The target is a DUF1934 domain-containing protein from Bombilactobacillus, and the sequence may be just one domain of it: MAILIDIEGVILTERQAQKVQVQLAIQTRQNGQQDNYGVTEIGQAVKIGPQLYLRYQETAGEQEVKVLFKIAADNLLTIKRSVKNQSPTKLVFSRLQDQIINYPTDYGDLILITHTKKMRLLIAQAPLLGKIDLEYSLRSPNGLIGDYNLRLLFKS

The starting binder is a 120-residue nanobody (VHH): EVQLVESGGGLVQPGGSLRLSCAASGFTISGFDMAWFRQAPGKEREFVAESWADGGSSYGASVVGRFTMSRDDSKNTVYLQMNSLRAEDTAVYYCAADDYSFDDLPPAYWGQGTLVTVSS

Predicted starting complex, target first:
Amino acid sequence: MAILIDIEGVILTERQAQKVQVQLAIQTRQNGQQDNYGVTEIGQAVKIGPQLYLRYQETAGEQEVKVLFKIAADNLLTIKRSVKNQSPTKLVFSRLQDQIINYPTDYGDLILITHTKKMRLLIAQAPLLGKIDLEYSLRSPNGLIGDYNLRLLFKS
Amino acid sequence: EVQLVESGGGLVQPGGSLRLSCAASGFTISGFDMAWFRQAPGKEREFVAESWADGGSSYGASVVGRFTMSRDDSKNTVYLQMNSLRAEDTAVYYCAADDYSFDDLPPAYWGQGTLVTVSS
């Protein structure tokens, strides 16, 4: 059971970015293959109203990838990944229901379905420490793309 | 002053349709991700749909195939077309706007809501 802690009870200075260390680990399983990916980066956390944003950069091969997590009060997590000179990609996750994502392309719409198996967010104060534990599957109309276990720790 | 003003809510029978509008003032929606959320009495707020500035979109599984978001940049307005309505769709519907980016975090804007009641 995924449980999202009440972000409105988290005390951060409104709209003031706080420097954090981000540790990300992703375990991916696609077509019988398993892959593990991890990074440690310096990033920022900032609260804007009922939402918490976490942003950092990572290097994927020779490309710089800008990563943004939007953690909304009440059950929505968005992960936005941006590569220079490309349109960003977004995945959206809800502990309440699957999300259907539609990207238009020249050959018709690309449809992705996120299924959240587990979503847990923990936030502690003094010092700021946050954890994201997200287990999900990604599907298309043609079937399962993969299963993923994402764990992220951020701390000031 | 920034405002998002929802309209178009009302009472409708199961199986019916409604079109909600969200008119924005004080900013231009063309660069924003625009979203609809809903909250039924005594329940957690639930994501309904989002239309992204880059042309992509996201829908909750409970509404996919029945609800469609659209934009009209000339009227600075987004819409939620709701078809095949069910009693479970009864809620206050909220419009939200967000233009978040890595380098600049924009304001998050919320409307005051419009009530949709689906009952026989």

The site is mostly β-strand, with a few adjoining loops. In the starting model, the binder's CDR3 lies across target Y53, R55 and L68, among the lysines K66, K70, K80 and K90. CDR2 makes backbone hydrogen bonds to the target strand carrying I100 and N102, and the framework meets target L76 and the loop around Q97. Residues are numbered sequentially along each chain, not by an antibody scheme. All structures here are computed, and every outcome is a change in predicted binding that no experiment has measured.

Trial 1 makes the mutation Y59R in CDR2 of the starting design, and predicted binding is improved. The binder's Y59 forms a backbone-to-backbone hydrogen bond with target I100, and arginine keeps it, as a main-chain bond allows. The differences appear in the framework, where binder E46 now packs against target L96 and binder F47 loses its backbone hydrogen bond to target Q97. The arginine side chain finds no partner of its own, so the contacts do not clearly explain the gain. Y59R is carried forward, and this variant becomes the current lead.

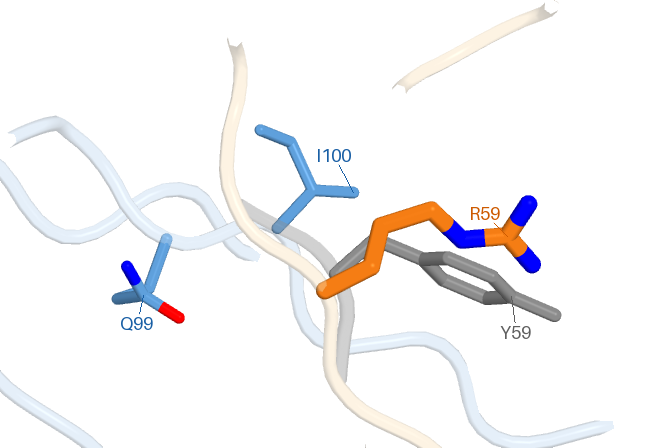
Y59R beside target Q99 and I100, with the old side chain in gray, the new one in orange and target residues in blue. These views use one predicted model apiece and draw its polar contacts as dashes; the discussion ignores those that don't recur across predictions.

Trial 2 tests W52L, also in CDR2, which the calculation strongly disfavors. In the current lead, the tryptophan rests against target K90, V92, I101 and Y103. With leucine, the binder cannot be placed on the target with confidence, so there are no new contacts to read. Leucine is still hydrophobic, but it probably lacks the broad, flat surface needed to span this patch. The lead keeps W52.

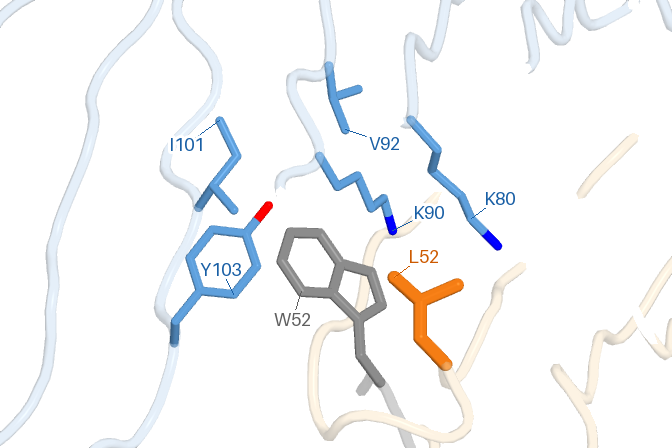
W52L with target K80, K90, V92, I101 and Y103.

Trial 3 changes CDR1 with D33L, and the result is a large predicted loss. The binder's aspartate forms a salt bridge with target K90, whereas the leucine variant yields no reliable model of the complex. A plausible reading is that K90 needs a countercharge where the binder covers it, and a hydrocarbon side chain cannot supply one. D33 stays.

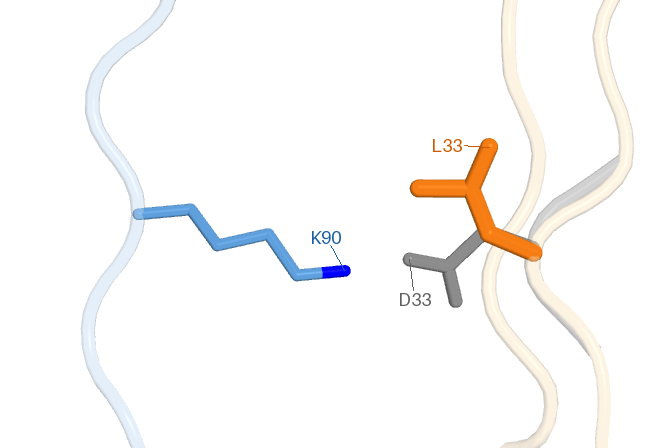
D33L near target K90, with the variant laid onto the earlier design's pose.

Trial 4 introduces Y100E in CDR3 and leaves predicted binding essentially unchanged. The tyrosine packs against target L68, K70, T78 and K80. Glutamate retains the L68 contact and replaces the rest with salt bridges to target K70, K80 and K90. Elsewhere, binder E50 gains a salt bridge to K90, and binder S101 a backbone hydrogen bond to target R55.

Lysine offers both a hydrocarbon stem and a charged tip, so either a ring or an acid can suit this cluster. The new ion pairs may only just pay for the lost packing and the cost of stripping water from charged groups. The mutation is not kept.

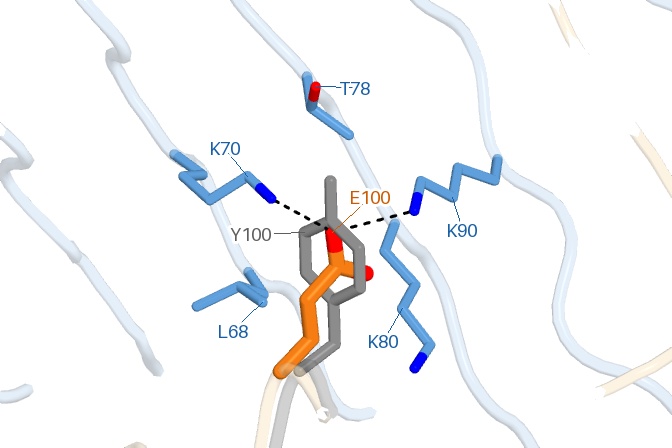
Y100E among target L68, K70, T78, K80 and K90.

In trial 5, the CDR3 mutation D104Q is about neutral in the calculation. Binder residue 104 hydrogen-bonds to target R55 through its backbone, whether it is aspartate or glutamine. The only added contact is between binder Y100 and target Y53. Despite the nearby arginine, the negative charge at 104 seems to contribute little. The current lead is unchanged.

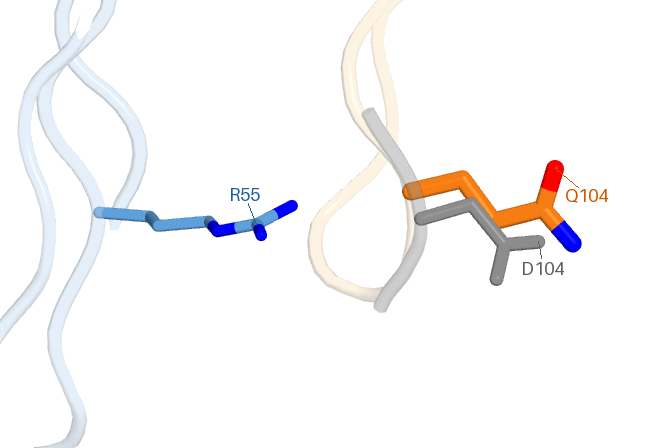
D104Q next to target R55.

Trial 6 tries W52I, a much poorer predicted binder than the current lead. In place of the tryptophan's packing on target K90, V92, I101 and Y103, there is again no trustworthy binding geometry. Leucine and isoleucine branch differently yet fare alike, which suggests that the missing feature is the size or aromatic character of the indole ring. W52 is retained.

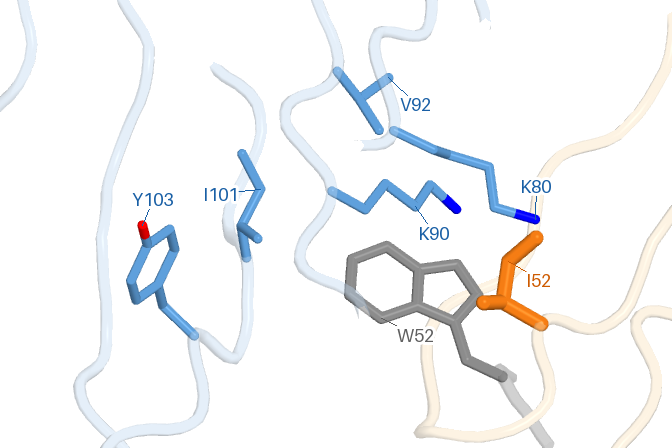
W52I with target K80, K90, V92, I101 and Y103.

With S57I in CDR2, trial 7 sharply reduces predicted binding. The backbone-to-backbone hydrogen bond from binder position 57 to target N102 survives, but more distant contacts shift. Binder D104 loses its backbone bond to target R55, binder L105 moves from target R15 to R55, and binder F47 regains its backbone bond to target Q97. These changes do not obviously account for so large a drop. A bulkier, wholly nonpolar side chain may sit badly beside the paired backbones. The serine stays.

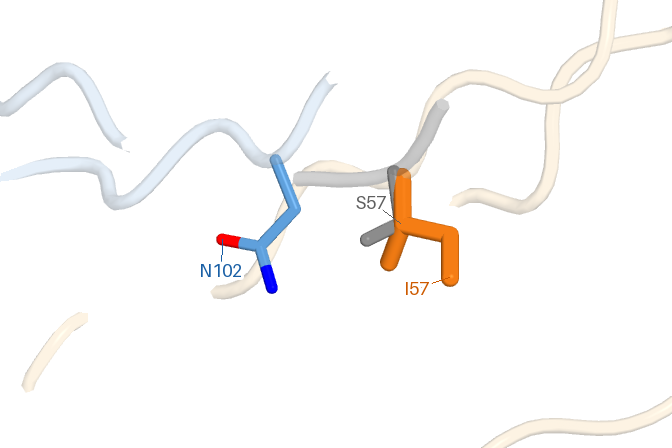
S57I beside target N102.

Trial 8 places G55Y in CDR2, and the calculation disfavors it by a wide margin. The glycine only grazes target N102 and P104, and with tyrosine the model settles on no dependable pose. A residue with little contact is not necessarily free to change. The ring may not fit, or the loop may need backbone angles that glycine adopts most easily. The lead keeps G55.

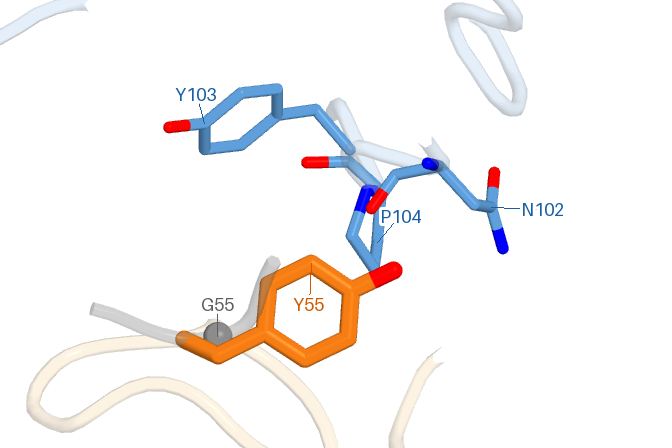
G55Y near target N102, Y103 and P104, with the variant laid onto the earlier design's pose.

Trial 9, S58Q in CDR2, brings a large predicted loss. The serine packs against target I101, while the longer glutamine instead reaches target V92 and Q99 and hydrogen-bonds to the latter. Binder E50 also gains a salt bridge with target K90. Against that, binder R45 loses its backbone bond to target N75, binder D98 its packing on target Y53, and binder L105 its packing on target R15. Losses spread across framework and CDR3 suggest that making room for glutamine unseats the binder slightly, at a cost the new hydrogen bond cannot repay. The mutation is dropped.

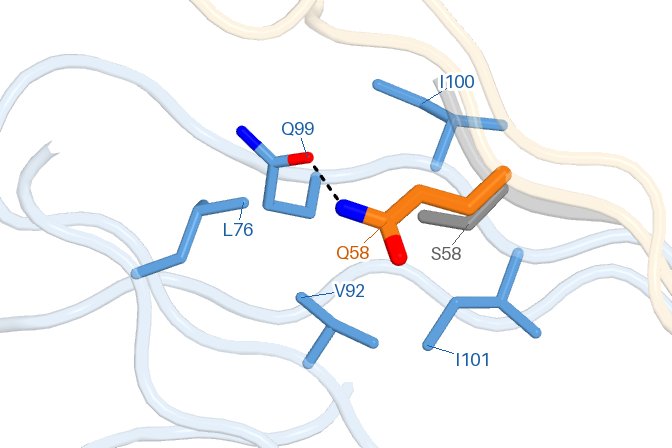
S58Q with target L76, V92, Q99, I100 and I101.

Trial 10 makes P107F near the end of CDR3, and predicted binding is greatly reduced. The proline has only a glancing contact with target Y53, and the phenylalanine variant cannot be positioned with any certainty. A large, rigid ring may crowd the target or the binder's own loop, although no contacts are available to confirm this. The current lead stands.

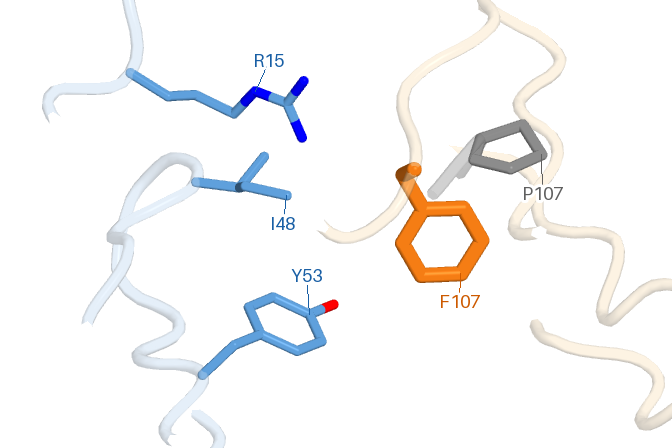
P107F with target R15, I48 and Y53.

Trial 11 substitutes G56R in CDR2 and gives a far poorer predicted binder. The glycine lightly brushes target N102, Y103 and P104. Arginine packs on Y103 and P104 and hydrogen-bonds to the backbone of target P88. However, binder W52 loses its packing on target Y103, and binder Y100 loses target T78. The arginine may be taking Y103 away from the tryptophan, and it also brings positive charge toward a lysine-rich surface while removing glycine's flexibility. G56 remains.

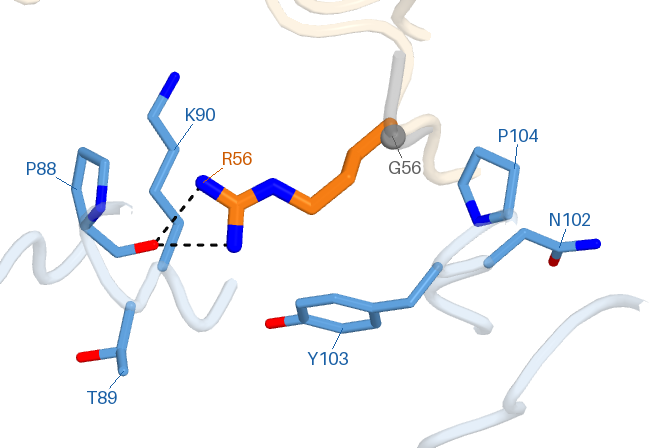
G56R with target P88, T89, K90, N102, Y103 and P104.

In trial 12, S101I in CDR3 is heavily disfavored by the calculation. The binder's serine makes only marginal contact with target R55 and L68, and isoleucine just skims R55. The one other loss is the distant salt bridge between binder E44 and target R95. The contacts leave the size of the penalty unexplained. Possibly a bulky, branched residue disturbs the stretch of loop that presents binder Y100 and F102. The lead keeps S101.

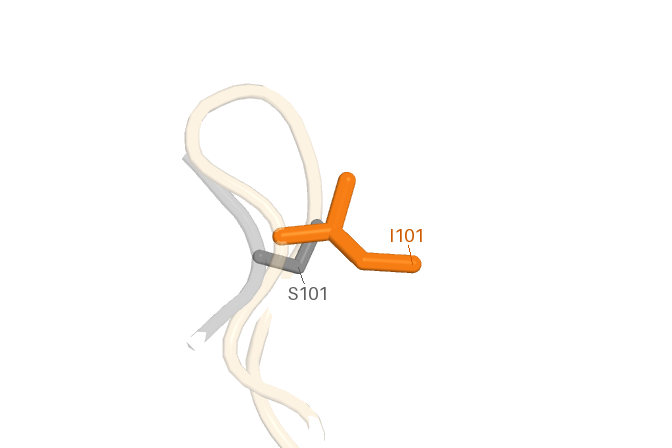
S101I, with no target residue close enough to be drawn.

Trial 13 tests P107I in CDR3, and the result is a predicted gain. Proline grazes target Y53, while isoleucine has no persistent contact with the target at all. The new interactions are elsewhere: binder E50 forms a salt bridge with target K70, binder S58 packs on target V92, and binder D98 hydrogen-bonds to target Q51. Binder Y100 gives up its contact with target T78.

The benefit therefore looks indirect, perhaps because CDR3 settles differently without proline's backbone constraint. Removing proline cannot be the whole explanation, since phenylalanine does that too and fares much worse. The smaller, aliphatic shape of isoleucine presumably matters as well. P107I joins Y59R in the current lead.

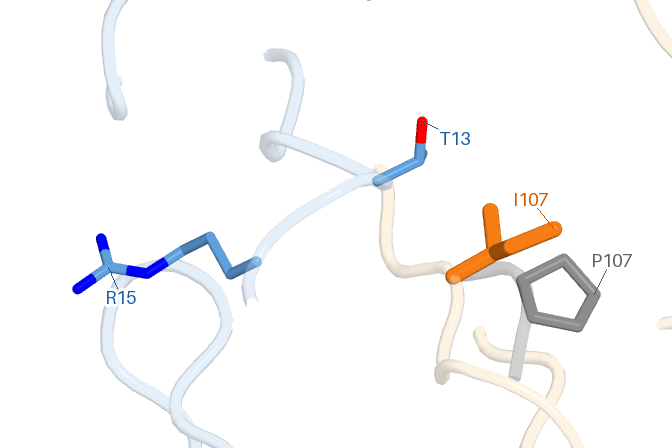
P107I with target T13 and R15.

Trial 14 applies S57T to that lead, with no real change in predicted binding. Threonine keeps the backbone-to-backbone hydrogen bond with target N102, and no other contact is gained or lost. Threonine and isoleucine both branch at the β-carbon, so branching alone is unlikely to explain the loss with S57I. Greater bulk or the missing hydroxyl fits both results better. The mutation is not carried forward.

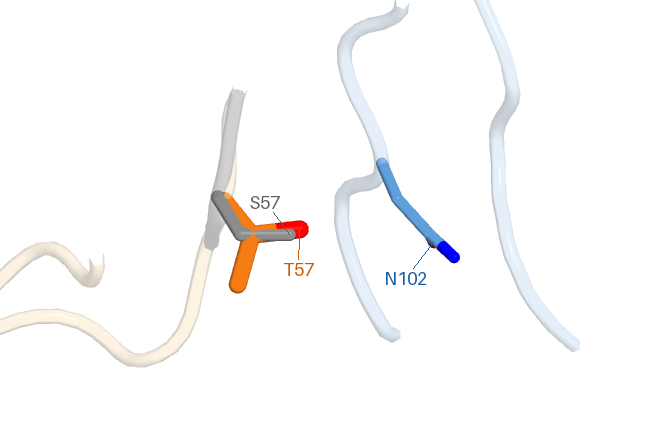
S57T beside target N102.

Trial 15 makes D54S in CDR2, and predicted binding stays about level. The aspartate sits at the fringe of target P88 and Y103, and serine makes no lasting contact. Binder W52 loses its packing on target V92, with no evident overall cost. The charge at 54 appears dispensable, but removing it offers no advantage, so D54 is kept.

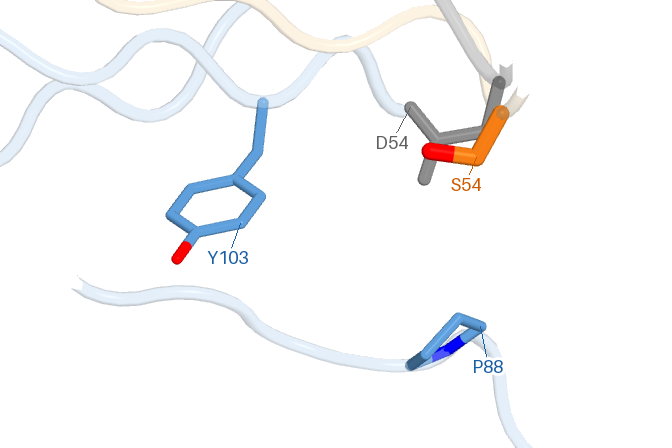
D54S with target P88 and Y103.

The best design overall carries Y59R and P107I. It is a far better predicted binder than the starting design, and its interface is modelled with confidence: EVQLVESGGGLVQPGGSLRLSCAASGFTISGFDMAWFRQAPGKEREFVAESWADGGSSRGASVVGRFTMSRDDSKNTVYLQMNSLRAEDTAVYYCAADDYSFDDLPIAYWGQGTLVTVSS

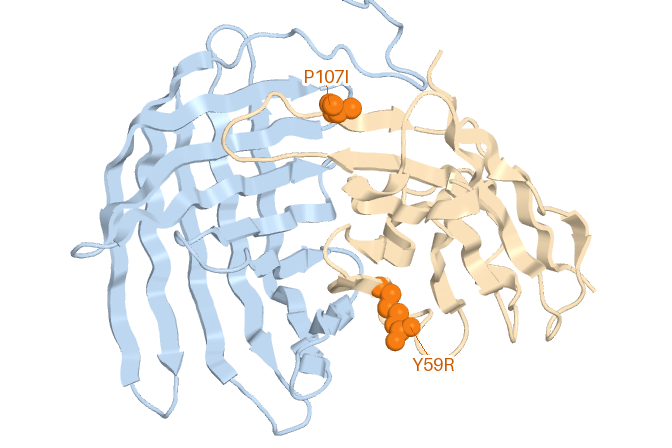
The whole final complex, with the target in pale blue, the binder in pale orange and the side chains that differ from the start as orange spheres.

For this target, the predictions favor tryptophan at binder position 52, covering target K90, V92, I101 and Y103, and an acid at 33 to pair with K90. They favor a compact CDR2, with glycine at 55 and 56, serine or threonine at 57 and serine at 58, and with the backbones of 57 and 59 bonded to target N102 and I100. Arginine is preferred to tyrosine at 59. In CDR3, serine is preferred at 101 and isoleucine at 107. Position 100 accepts either tyrosine or glutamate against the target's lysines, while 54 and 104 tolerate the neutral polar residues tried.

Other parts of the modelled interface were never mutated, so their side-chain preferences are untested. Binder F37 and F47 cover target L76, F102 lies against target R55, Y56, Q57 and K66, and L105 and P106 meet target V46. Binder E50 and D98 pair with target K70, and D103 with K66. Binder E44 pairs with target R95, although it also sits close to the like charge of target D74.

The predictions argue against smaller aliphatic residues at 52, a hydrophobic residue in place of D33, added bulk at 55 to 58 or at 101, and phenylalanine at 107. They also caution against judging a mutation by its own new contacts, which can come at the expense of the fit across the rest of the site.